Interviewer: What surface does this binder cover on its target, a ThuA domain-containing protein from Alphaproteobacteria?

Designer: It covers a patch made mostly of loops, with a few strand residues, where glycines and aromatic rings mix with charged side chains. The 92-residue minibinder meets it with its second and third helices and a loop. The structures and binding effects here are plausible, but all are computed and none is measured.

Interviewer: The target sequence is MPEPKPRALIVHGGLELHQPRQGAEKVADMLTGSGMDVTVSDDANALVAPDVGQMALVVPVITGGTMPREKITPLLDALRNGTGMAGYHHCMSTTFRDVPQFRYAAGCTWVAHPGNIMCYRVHVTQPDDPIMAGITDFDHVSEQYYMHFDPAVEVLAETTFSGEHHPWRTNITMPVTFKTHYGAGRIFFTALGHTADELDLPDLRPVLHRGLLWAAGQGEAALRAIG

The starting binder is MAEALAMVEEVMRTSTDPYLPESLETLRTLIEHLRAAEEAAARGEDPEENRAKAERARLRAMNQVQELAFFFKEAGDLEHLREMERILRLLQ

The predicted pose of the binder on its target:
């Protein structure tokens, strides 16, 4: 009998400008190519199904959305017990923004992207982390996210605001890519990836792929195979 | 663009949404940059460069309006959704 594959659940929704279905399909391709059994859904209730704790990884590719506070518990319990979560850009950082318990697990909340599309510098702060292997500082043309973030996150890359559009935020440094935990669950996030096409950028795709695998509980050798 | 700017400022004064003030501020500044670039081009100040700046600001403002419209619609705020749609038409 073949070995059972670790399972991942991807749920997409929200603002079509973000191309959530296409983004979900690219994430599914990354995970399938790394040996995971992937389910893609457009129903946010899948994230709170009674059996969600059977997933190695959940990936909410959702702008906004609502989830009644009393329904969130199965997801939080799954994360506490070892299910991972990963997201990018509008995913996680805007998902279920009115549910504080989800904000705590996600580690951040999107606030603004001053100037909309900007050219900005991304600085790698942890070049020795396997997630960042081979990635050095780069310029990025997209939304520069200003976020509220949990002080417990382990920052892998950051950006600094010039103040051009919100002068009161001149020289403020913000996490771009981070990892954290919620109970035994691994949580990965990157603020990059405004559209599905951006997921293919050479300074983003391998980082997102490795972050997904790390959140799914995979070890350094699996991350280094991405590349 | 003065009319679009006044409409954004009115939405900022009347919206009670707890999460959108920074997105509205971003839209306001993009419209101001659009207006400034159009005025500079009209004065003959690097007119091709300033026309290009205006077009970039216009496209970015239109994207910002669509995002705001999505969140107003998600919140059931039909009055401010309609205002976003009017602003979008002025930007087009």

What does N63L do in the binder's third helix?

Designer: N63 only grazes target L17 and N116. The mutant ranks better and becomes the best design so far. Leucine keeps those light contacts and also brushes target I117, so a nonpolar side chain probably suits these hydrophobic neighbours better than an amide.

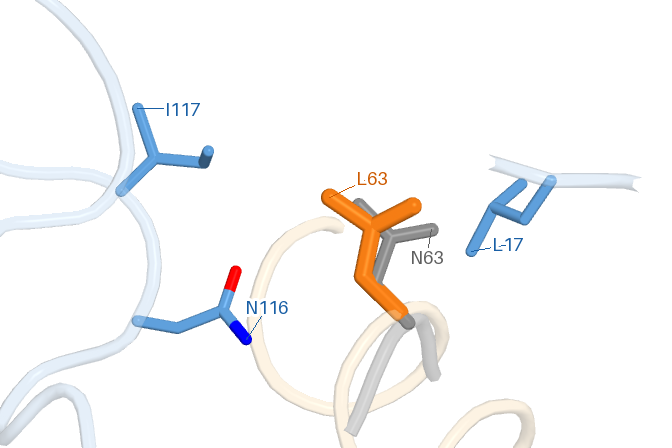
N63L is shown with target L17, N116 and I117, the old side chain in gray, the new one in orange and the target's residues in blue. Each close-up shows one of several predicted models, with close polar atoms joined by dashes; the text goes by what most predictions agree on, which may be fewer bonds.

Interviewer: With L63 in place, what about L20Y/F71D?

Designer: Binder L20, in helix 2, lightly touches target R97, while F71, in helix 3, rests against target T63, R97 and W110. This mutant is a far poorer predicted binder, with no reliable placement on the target. Trading a contacting ring for a small acid is a likely cause, though the two replacements aren't tested apart.

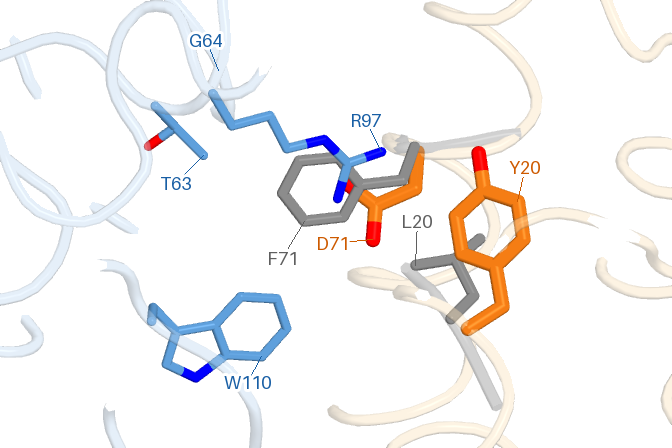
F71D and L20Y are laid onto the earlier design's pose, beside target T63, G64, R97 and W110.

Interviewer: How does E67N fare?

Designer: Binder E67, in helix 3, lies against target W110 and hydrogen-bonds to H113, close to the like charge of E143. The mutant underperforms badly in silico, and its bound position is uncertain. Asparagine may be too short to reach H113, a loss that could outweigh any relief from charge repulsion.

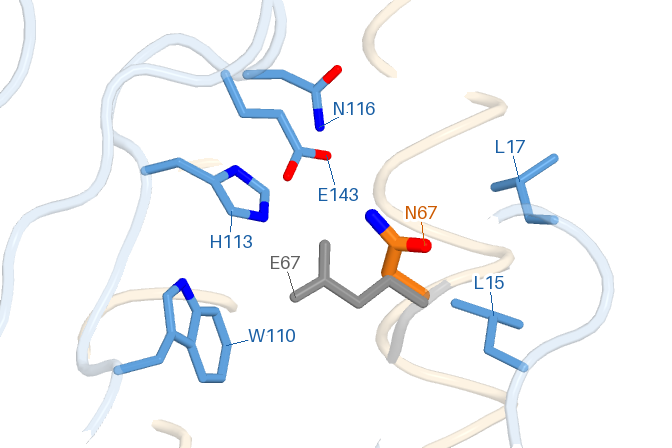
E67N is laid onto the earlier design's pose, among target residues including W110, H113 and E143.

Interviewer: And Y19S/T26I?

Designer: Y19, in a binder loop, contacts target R97 and D98 and hydrogen-bonds to the latter. T26, in helix 2, sits against target P114 and G115 and hydrogen-bonds to H166. The pair ranks far worse, and no dependable complex emerges. Serine lacks tyrosine's reach and isoleucine lacks threonine's hydroxyl, so either could be responsible.

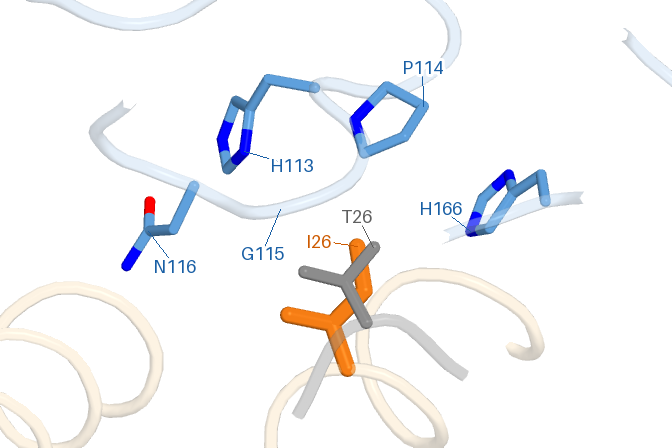
T26I is shown with target residues including P114, G115 and H166.

Interviewer: What happens with L63M/F70I?

Designer: Both sit in helix 3, where L63 skims target L17, N116 and I117, and F70 covers target G14, L15 and T63. The mutant ranks far below the best design so far and can't be placed with confidence. Branched isoleucine may fit poorly where a flat ring lies over a glycine, but methionine could contribute too.

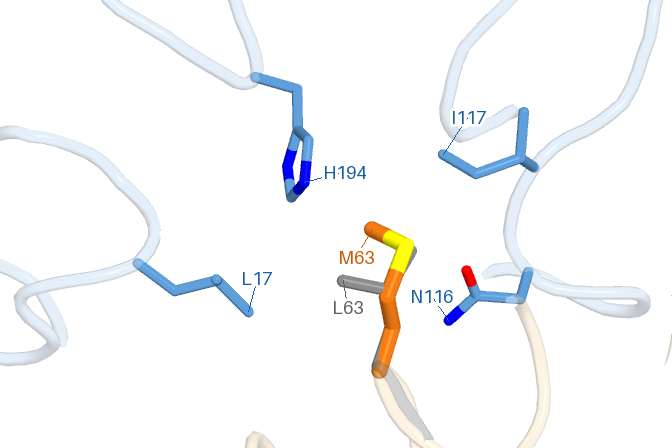
L63M is laid onto the earlier design's pose, near target L17, N116, I117 and H194.

Interviewer: What about Y19E/S23E?

Designer: Binder Y19 has its contacts with target R97 and D98, and S23, in helix 2, just reaches target W110. This is a much poorer predicted binder. E19 forms a salt bridge with R97 but gives up D98, while E23 meets target W110 and A112 and hydrogen-bonds to the H113 backbone. Further along, binder T26 loses target P114 and H166, and binder L30 loses G115. The new interactions seem to come at the expense of how helix 2 sits.

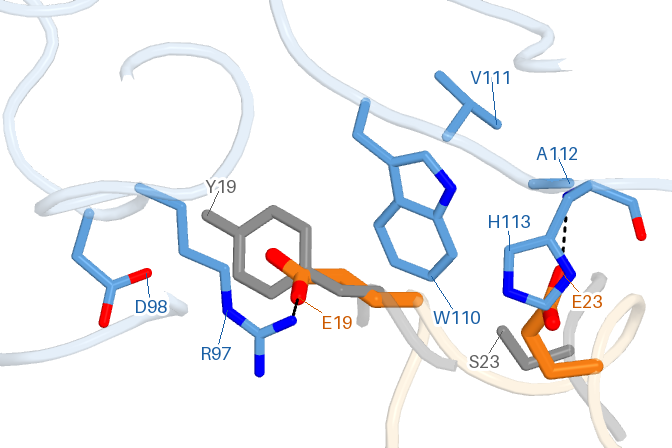
Y19E and S23E are shown with target residues including R97, D98, W110, A112 and H113.

Interviewer: How does F71V compare?

Designer: Binder F71 lies against target T63, R97 and W110. With valine, the design underperforms by a wide margin in silico and has no convincing bound arrangement. Hydrophobicity alone appears insufficient here, probably because valine can't span the surface that the ring covers.

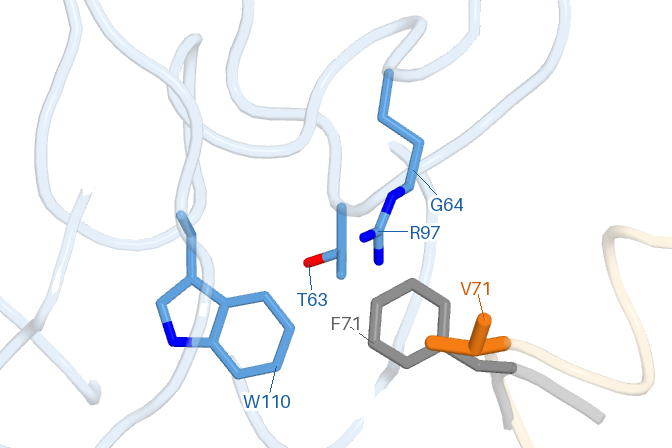
F71V is shown with target T63, G64, R97 and W110.

Interviewer: And T29S/F71W?

Designer: The background still carries only N63L. T29, in helix 2, grazes target H165, and F71 has the same partners as before. This mutant outperforms that design in silico, so both replacements carry forward. W71 keeps target T63, R97 and W110 and adds G64 and T94, while S29 settles against H165 with a hydrogen bond. Binder H33 gains contact and a hydrogen bond with target E164, though binder E67 leaves W110. The broader ring and the new polar contacts may both help, and the credit can't be divided.

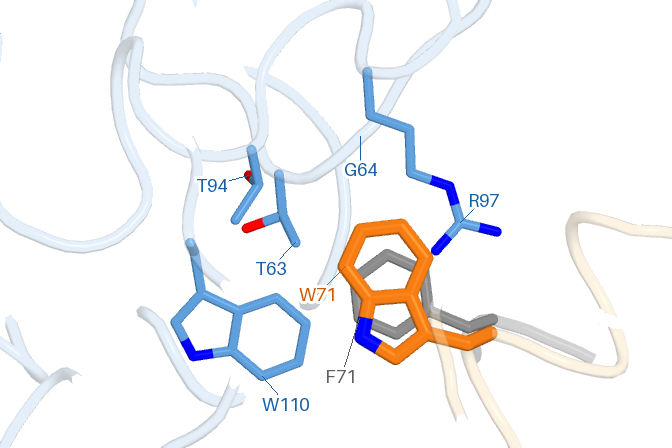
F71W is shown with target T63, G64, T94, R97 and W110.

Interviewer: What does F70W do on that background?

Designer: Binder F70 covers target G14, L15 and T63. The mutant is a better predicted binder, and W70 is kept. Tryptophan touches the same residues, and binder E74 loses its hydrogen bond to the target G65 backbone, so the contacts alone don't explain the gain. The larger ring may cover the patch more fully.

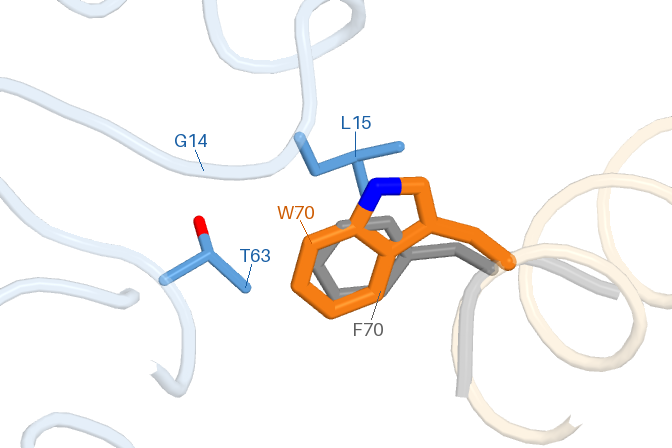
F70W is shown with target G14, L15 and T63.

Interviewer: What about Q64L?

Designer: Q64, in the binder's third helix, hydrogen-bonds to target N116. The mutant ranks worse. Leucine makes only glancing contact with target H113 and N116, and its side chain can't hydrogen-bond, which likely matters beside these polar residues.

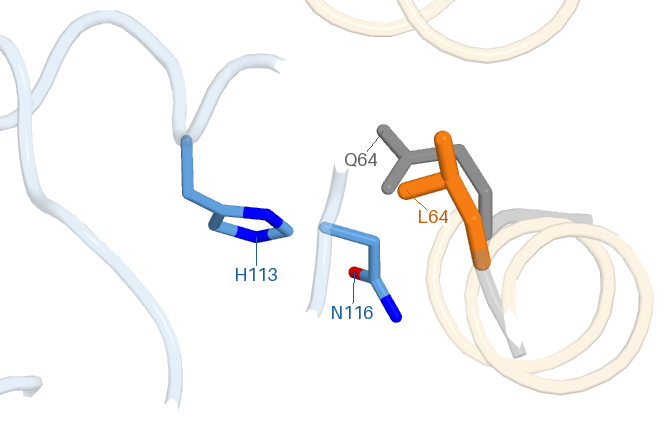
Q64L is shown with target H113 and N116.

Interviewer: And W70N?

Designer: Binder W70 lies over target G14, L15 and T63. The replacement gives a far poorer predicted binder, with no trustworthy docked position. A small amide presumably can't supply the broad nonpolar face that either aromatic ring offers.

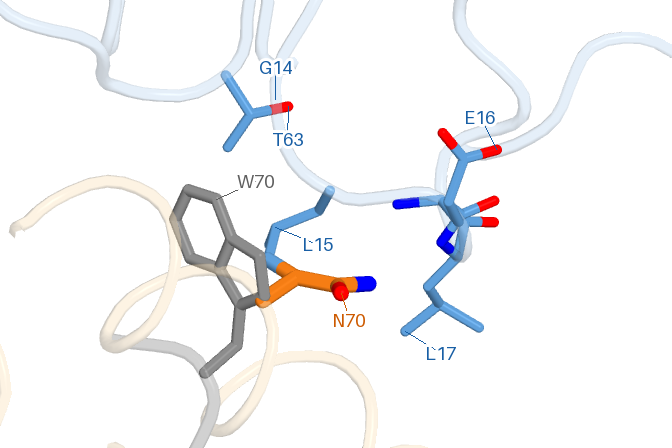
W70N is shown with target G14, L15, E16, L17 and T63.

Interviewer: How does E25G turn out?

Designer: Binder E25, in helix 2, leans on target H166 and W168. The mutant underperforms heavily in silico. Glycine retains only a faint contact with H166. Losing the side chain's packing is a likely reason, and glycine's flexibility may also destabilize the helix.

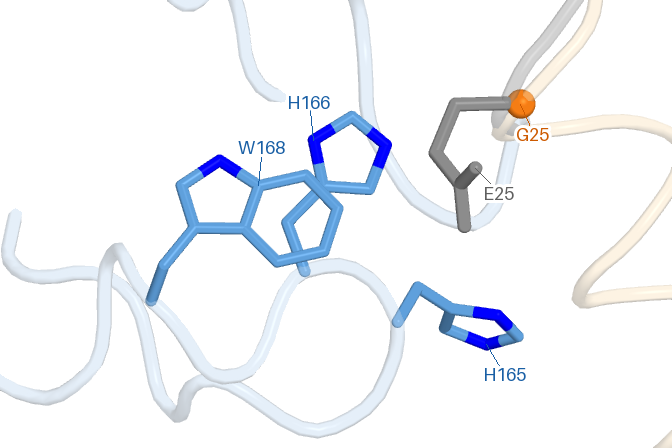
E25G is shown with target H165, H166 and W168.

Interviewer: What about W70F/E74D?

Designer: Binder W70 contacts target G14, L15 and T63, while E74, also in helix 3, now has no consistent partner on the target. The pair ranks worse. F70 holds on to L15 alone, and D74 likewise finds no steady partner. The earlier comparison of the two rings suggests that losing tryptophan explains at least part of the drop, although aspartate may add to it.

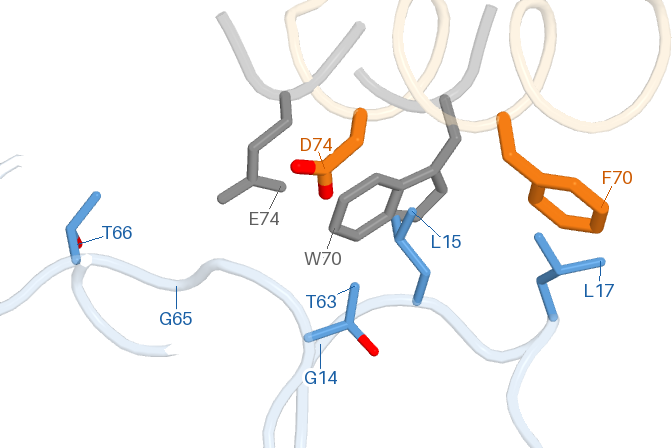
W70F and E74D are shown with target residues including G14, L15, T63 and G65.

Interviewer: And R60V?

Designer: Binder R60, in helix 3, hydrogen-bonds to the backbone of target I117. The mutant ranks far worse. Valine contacts target I117, M118 and V141, but with the binder in a different pose. Arginine's hydrogen bond may help set the binder's position, and the new hydrophobic contacts apparently don't compensate.

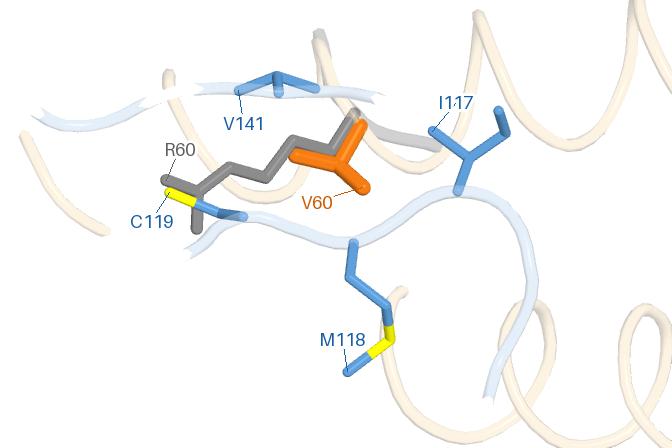
R60V is shown with the old binder laid onto the new pose, beside target I117, M118, C119 and V141.

Interviewer: What does A57N/Q64E do?

Designer: Both are in helix 3, where A57 has no stable target contact and Q64 hydrogen-bonds to target N116. The mutant outperforms the best design so far in silico, and both replacements stay. E64 hydrogen-bonds to H113 as well as N116, and N57 brushes target H165. Binder R60 and L63 now nestle against N116, and binder E67 against target L15. Glutamate may extend the polar network that leucine couldn't join, but its effect isn't isolated from that of N57.

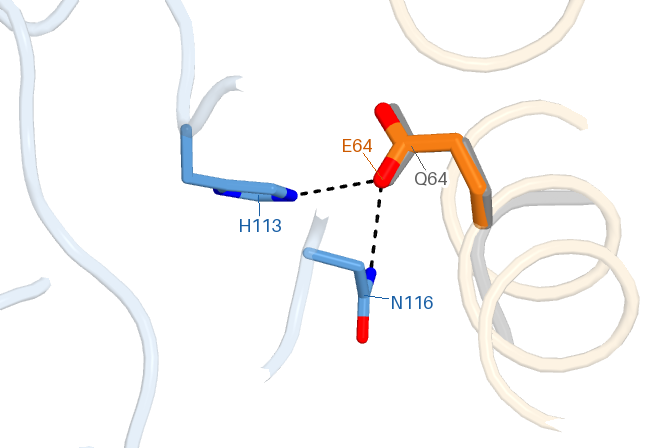
Q64E is shown with target H113 and N116.

Interviewer: Which design ranks best overall?

Designer: That one, which carries T29S/A57N/N63L/Q64E/F70W/F71W. It is a far better predicted binder than the start, and its interface is modelled with confidence.

Its sequence is MAEALAMVEEVMRTSTDPYLPESLETLRSLIEHLRAAEEAAARGEDPEENRAKAERNRLRAMLEVQELAWWFKEAGDLEHLREMERILRLLQ

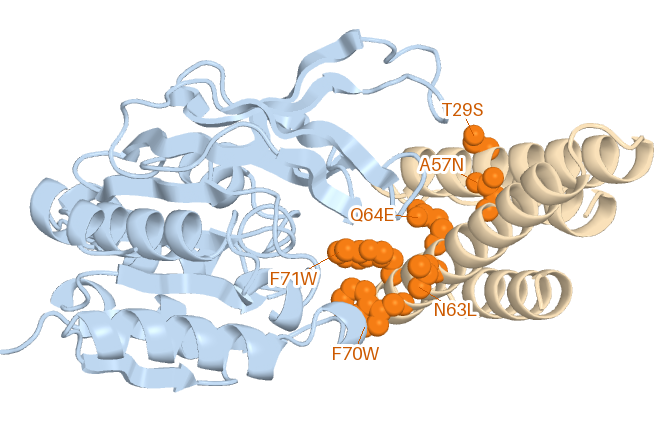
The whole final complex is shown with the target in pale blue, the binder in pale orange and the side chains that differ from the start as orange spheres.

Interviewer: So what does this target want from a binder?

Designer: On helix 3, the predictions favor large aromatic rings, with W70 over target G14, L15 and T63, and W71 against target T63, G64, T94, R97 and W110. They also favor nonpolar L63 and long polar side chains that hydrogen-bond to the target loop from H113 to I117: R60 to the I117 backbone, E64 to H113 and N116, and E67 to H113.

Elsewhere on the binder, they favor keeping Y19 beside target R97 and D98, E25 against H166 and W168, and the small hydroxyl-bearing T26 and S29 at H166 and H165, respectively. The support for Y19, T26 and S29 comes from paired replacements, as does the preference for E64 over glutamine and W71 over phenylalanine, so those choices are less certain.

The predictions disfavor shrinking the rings at binder positions 70 and 71, putting glycine at 25, and swapping the hydrogen-bonding side chains of helix 3 for shorter or nonpolar ones. They also caution against a new salt bridge or hydrophobic contact that comes with a disturbance to the rest of the interface.